# Fitting a helical minibinder to enolase-phosphatase E1

Loops pose an awkward chemical problem for a binder: they mix nonpolar side chains with exposed backbone groups that are costly to pull away from water. This site on enolase-phosphatase E1, from Hypocreales, is made largely of loops, with some helical residues alongside. Here we compare variants of a 68-residue minibinder that meets it with its first and third helices. All structures and outcomes are computed predictions, untested by experiment.

Target sequence: MTLNLNDFDVLVFDIEGTVCPISFVKDVLFPYALEALPKVLDQEWDSPEFAKYRDAFPEEYRNSRSDFEAHVRDLVKRDVKIAYLKSLQGYLWLQGYKSGNIVAPLLPDVEPFFSEATQAGKKIIIYSSGSVPAQKLLFSHTNSAMSDMTPLIADYFDTTNAGPKTEVDSYAKIISEHPEHKDVNRWLFLSDNINEVKAAVGAGMRSLPVVRPGNAPLPPDEPLSKLAITEFKHSEVASLGV

Starting binder: QLDFFEKIALIGYLYAYEEAKSEKAKKKAEKAAKALFKKYRKYRKEGYSTREAGEEAFKEYHRILKEN

The two are predicted to dock like this:
Amino acid sequence: MTLNLNDFDVLVFDIEGTVCPISFVKDVLFPYALEALPKVLDQEWDSPEFAKYRDAFPEEYRNSRSDFEAHVRDLVKRDVKIAYLKSLQGYLWLQGYKSGNIVAPLLPDVEPFFSEATQAGKKIIIYSSGSVPAQKLLFSHTNSAMSDMTPLIADYFDTTNAGPKTEVDSYAKIISEHPEHKDVNRWLFLSDNINEVKAAVGAGMRSLPVVRPGNAPLPPDEPLSKLAITEFKHSEVASLGV
Amino acid sequence: QLDFFEKIALIGYLYAYEEAKSEKAKKKAEKAAKALFKKYRKYRKEGYSTREAGEEAFKEYHRILKEN
């Protein structure tokens, strides 16, 4: 199944498993934070900016750089979900993007398709469980020829400003933020998650599942799985039903 | 051993290779990736930062991908 951009005014994209490899967070971001940590501690331990992140940790782990590092590595190893670890990881990732050590590995058809769509007057929106600041940072530091793809993106939504991605009301909220685009049949949501696709359809958007290398298989007994696309490509005649 | 930039570039190459629809496209992705690593490592050895070397390496990568 191929896309005809003439059918749509607004295109809404998921990130992980859709425009970016599903493994980016696990295989890149988390390991990067651990590899960057010793150098950041050596250079910034006493800096006022780093102190905001360091001092959020319990006092017993802040006695030395080595004790702090050991605790961070332990928390990551045990997959502890705790706010001060998440804040530190975000700081380390920001520094990684700024230094050029991290570049978002977008799939190769993403920038060409975004560029084609925007040149055709279509609005591109991102909707991800990652925070809006993290989404903007990712798209400002890509592996594409233009590197900074943020000029191609009209708006960003996350679970805070729109809601959970499997809820119909979240997609209704996104539509309501763009009242100049009243015809919901001209909205397209693209995601690797079948439950997100169903929720977007429930709000009146058109929606297609996306299958990328490394993604979990779509449910084989789900009719929507047959509509999945494997690439972003515009074709004016592909959907004529010949 | 690969530094962190090189690990990310390798991930991007493997996905481009997997997405390629023809043997010609697979060979072009491989050629572009080899040129990326060669230019990145050359600039790093010459003392350029990861950002500087990475920018020049991606310029070469994309130049090759655009060849007919």

Each design makes one substitution in the parent sequence, meaning the best design so far.

## R to H at position 51

The binder's R51, in helix 3, hydrogen-bonds to the backbone of target Y97 and K98, and its own backbone bonds to that of target S99. Is histidine good or bad for predicted binding?

Bad. The design has no reliable placement on the target, perhaps because histidine lacks arginine's reach. R51 stays.

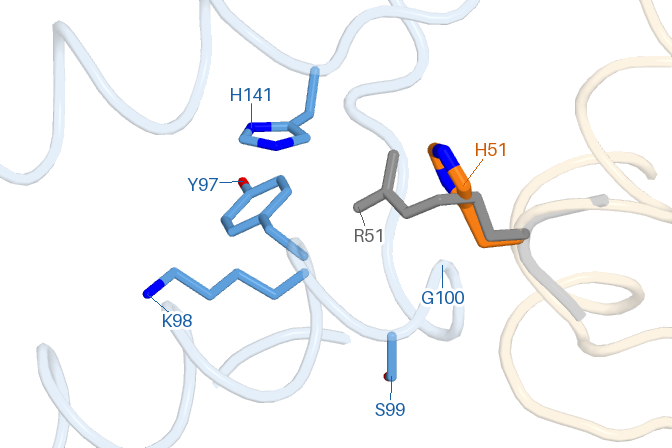
R to H at position 51, with the old side chain in gray, the new one in orange, and target residues including Y97, K98 and S99 in blue. These views use one predicted model apiece and draw its polar contacts as dashes; the text follows the consensus of the predictions, so the two can differ.

## F to R at position 58

Further along helix 3, F58 rests against target V103 and N143. Does arginine weaken predicted binding?

No, it is predicted to strengthen it. R58 lies against target N143 and S144 and hydrogen-bonds to the S144 backbone. A long side chain tipped with hydrogen-bond donors probably suits this loop's exposed carbonyls. R58 joins the parent sequence.

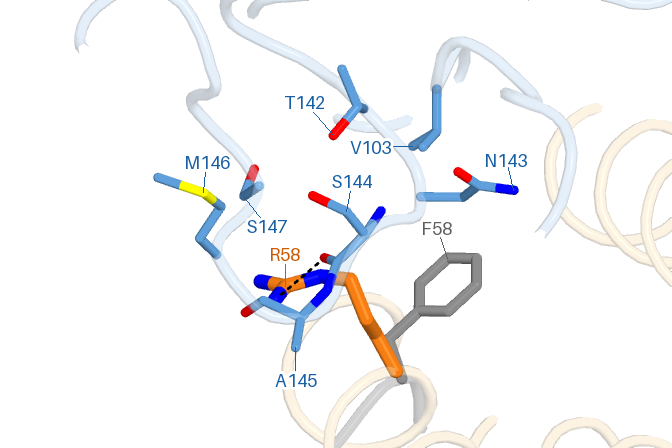
F to R at position 58, beside target V103, N143 and S144.

## F to W at position 5

In helix 1, F5 touches target V103 and shares a backbone hydrogen bond with target N101. Would you expect tryptophan to push modelled affinity up or down?

Down, sharply. No convincing complex emerges, which suggests that the double ring is too bulky here. F5 stays.

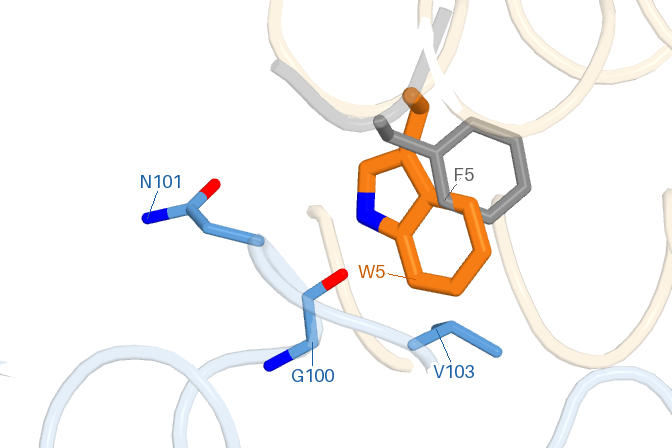
F to W at position 5, overlaid on the parent's pose near target G100, N101 and V103.

## F to V at position 5

Valine puts a small, branched group where the F5 ring meets target V103. Good or bad for computed binding?

Neither. V5 touches target N101, while the binder's I8 and R58 pick up target V103 and its T50 loses contact with target G100 and N101. The gains and losses may cancel, and the parent sequence keeps F5.

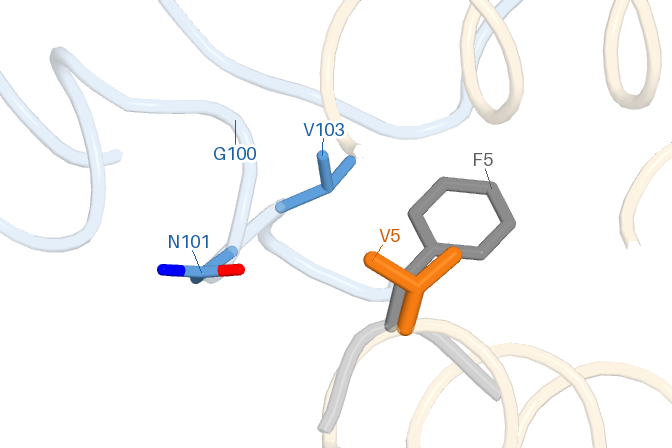
F to V at position 5, with target G100, N101 and V103.

## R to M at position 58

R58 contacts target N143 and S144, hydrogen-bonding to the latter's backbone. Does methionine make for a weaker predicted binder?

Yes, much weaker, with no dependable binding mode. Methionine is long and flexible, but it offers neither arginine's donors nor phenylalanine's broad ring, which may be why. R58 stays.

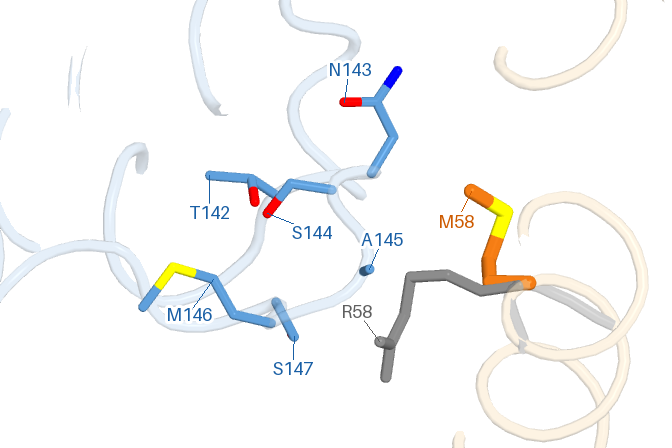
R to M at position 58, along the target loop from T142 to S147.

## H to F at position 62

H62, in helix 3, hydrogen-bonds to the backbone of target N143 and A145 and sits against S144 and A145. Which way do you think phenylalanine moves predicted affinity?

Down. F62 still touches target S144 and A145, but its ring cannot make those hydrogen bonds, a likely cause of the drop. The salt bridge from binder E19 to target R212 also disappears. H62 stays.

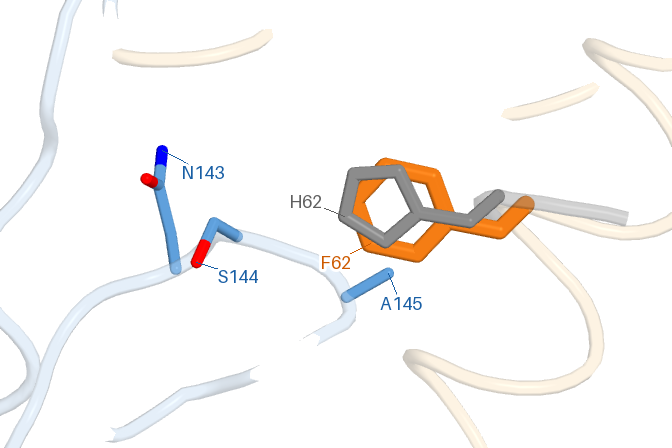
H to F at position 62, with target N143, S144 and A145.

## H to K at position 62

Lysine offers a flexible, charged donor where the H62 ring bonds to target N143 and A145. Good or bad for modelled binding?

Very bad. The binder's position becomes uncertain. A donor alone seems insufficient, and histidine's compact ring may hold one just where the loop can accept it. H62 is kept.

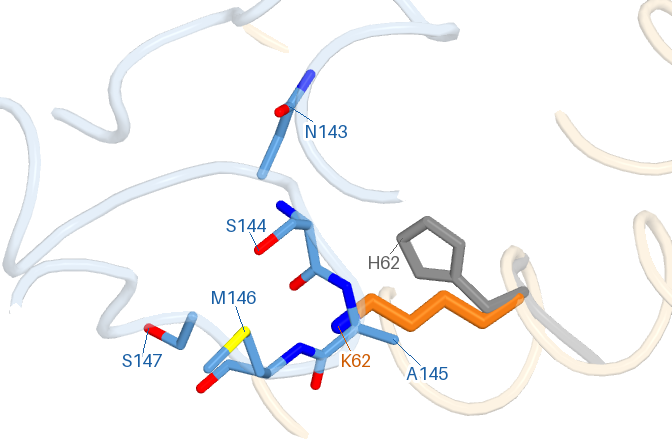
H to K at position 62, overlaid on the parent's pose beside target N143 to S147.

## T to Q at position 50

T50, in helix 3, nestles against target G100 and N101. Does glutamine weaken expected binding?

Yes, greatly, and no clear bound arrangement is found. A longer polar side chain may not fit so close to the target's backbone. The parent sequence is unchanged.

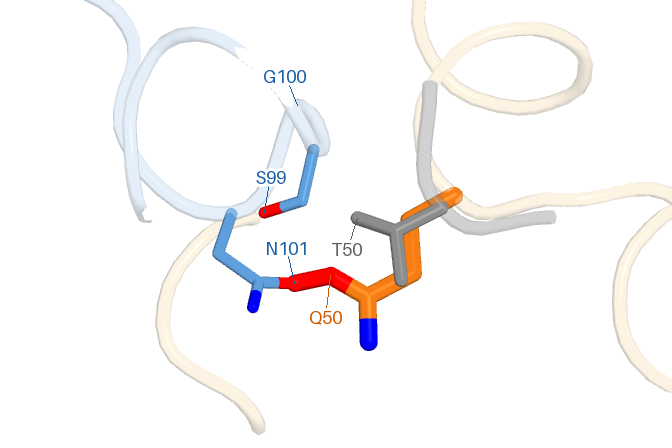
T to Q at position 50, with target S99, G100 and N101.

## R to H at position 58

Histidine places a polar ring where R58 reaches target N143 and the S144 backbone. What is your guess: does computed affinity rise or fall?

It falls steeply, leaving no trustworthy complex. Histidine may be too short to bond as arginine does and too polar to pack like phenylalanine. R58 stays.

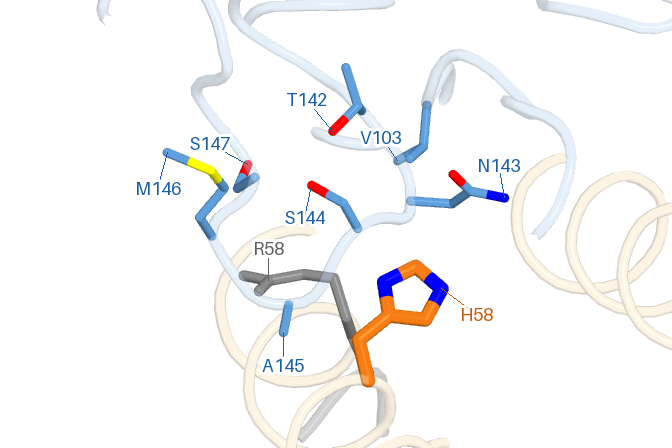
R to H at position 58, near target V103 and T142 to S147.

## T to S at position 50

Serine keeps the hydroxyl of T50, next to target G100 and N101, and drops its methyl group. Good or bad for predicted binding?

Very bad. The binder cannot be placed with confidence, hinting that threonine's methyl group or branched shape matters. The substitution is set aside.

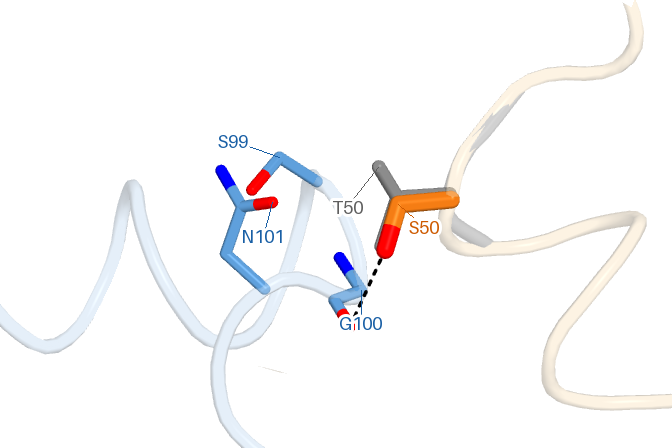
T to S at position 50, beside target S99, G100 and N101.

## R to V at position 51

In the current parent sequence, R51 meets target S99 through a hydrogen bond between their backbones. Does valine make modelled binding weaker?

Yes, far weaker, with no well-defined docking. A backbone contact does not explain this, though valine, like histidine, favors helices less than arginine does. R51 stays.

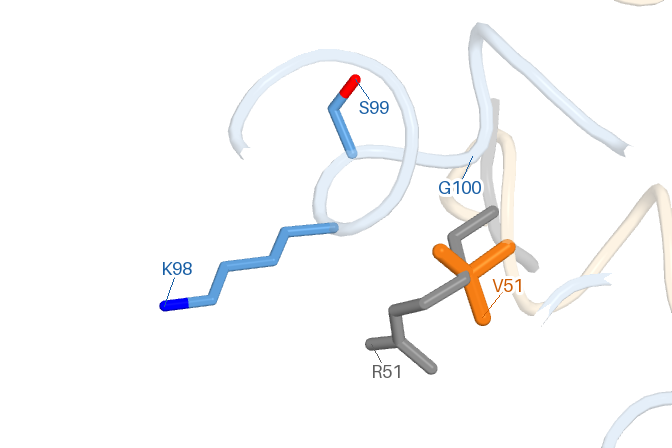
R to V at position 51, with target K98, S99 and G100.

## T to V at position 50

Valine swaps the hydroxyl of T50 for a methyl group beside target G100 and N101. Would you say predicted affinity goes up or down?

Up, by a lot. V50 touches the same target residues, although binder R58 stops packing against target S144. Taken with glutamine and serine, this suggests a spot that suits a small, branched side chain, preferably with no hydroxyl to bury. V50 joins R58 in the parent sequence.

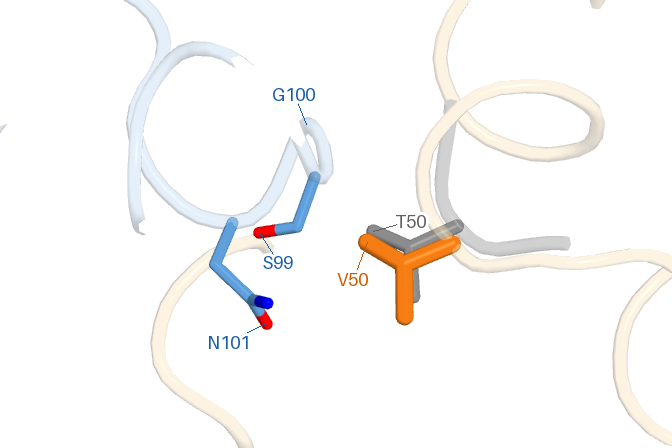
T to V at position 50, near target S99, G100 and N101.

## Y to R at position 15

Y15, in helix 1, lies against target P21, L107 and P213 and hydrogen-bonds to the P213 backbone. Is arginine good or bad for computed binding?

Very bad. R15 keeps all those contacts, while binder A16 gains target P108 and binder R58 loses target S147. The contacts hardly explain so large a drop, but burying a charge among prolines and leucine is plausibly costly. Y15 stays.

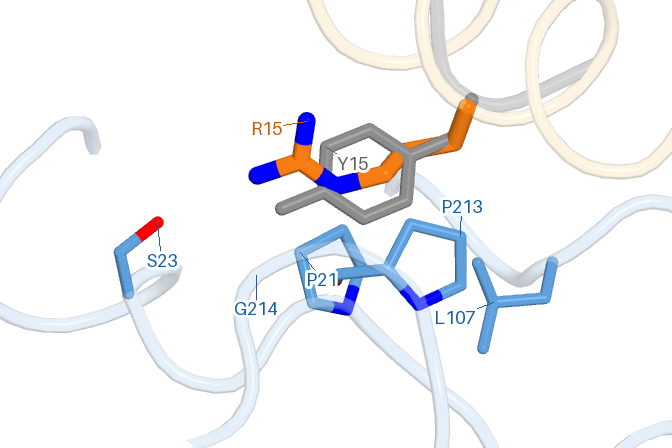
Y to R at position 15, among target P21, L107 and P213.

## E to M at position 19

E19, in helix 1, forms a salt bridge with target R212, touches P213 and sits near the target's negatively charged D109. Does methionine weaken predicted binding?

No, predicted binding improves. M19 settles against target L107, P108 and P213, and binder K21 gains a salt bridge to target E231. Added nonpolar contact and relief from charge repulsion probably outweigh the lost pairing with R212. M19 is carried forward.

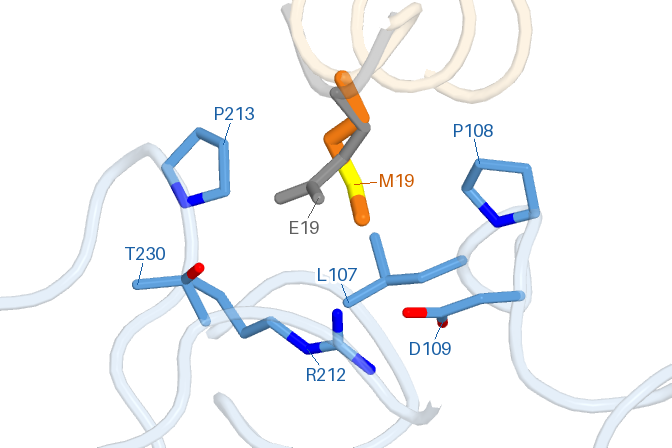
E to M at position 19, with target L107, P108, D109, R212 and P213.

## F to Y at position 4

F4, in helix 1, leans on P31, Y32 and E35 of a target helix. Do you expect tyrosine to move modelled affinity up or down?

Neither, it seems. Y4 hydrogen-bonds to target E35 and touches V28, Y32 and N101, but leaves P31. Binder F5 regains its backbone bond to target N101. The new bonds may only repay the cost of displacing water. F4 stays.

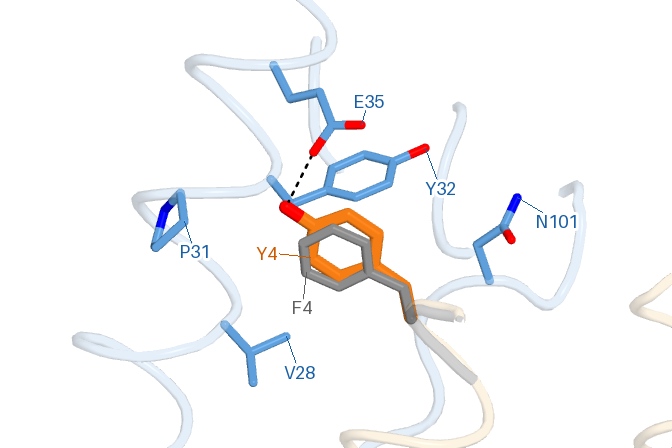
F to Y at position 4, with target V28, P31, Y32, E35 and N101.

## What this target wants from a binder

The best design combines E to M at position 19, T to V at position 50 and F to R at position 58. It is predicted to bind far better than the start, with a confidently modelled interface.

Final binder: QLDFFEKIALIGYLYAYEMAKSEKAKKKAEKAAKALFKKYRKYRKEGYSVREAGEEARKEYHRILKEN

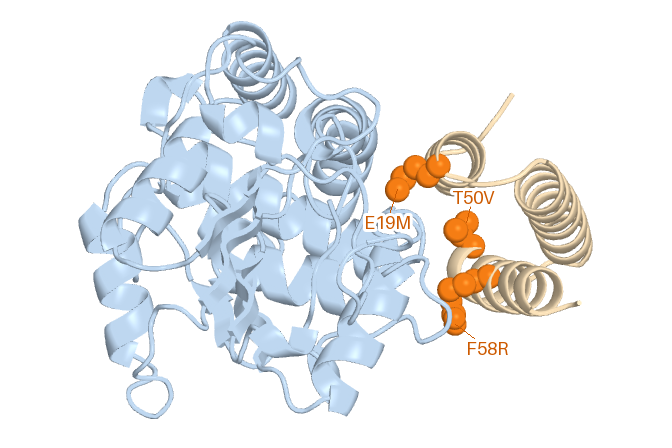
The final complex, with the target in pale blue, the binder in pale orange and the substituted side chains as orange spheres.

Along binder helix 1, the predictions favor largely nonpolar side chains: F4 and I8 against the target helix, and Y15 and M19 on the patch around target L107 and P213. Position 4 tolerates tyrosine and position 5 valine, but tryptophan at 5 and charged residues at 15 or 19 fare worse.

Along helix 3, they favor a small, branched, nonpolar residue at 50, arginine at 51, and R58 and H62 to hydrogen-bond with the target backbone from N143 to A145. They argue against longer or unbranched polar residues at 50, and against treating donors as interchangeable at 58 and 62, where reach and shape appear to matter as much as polarity.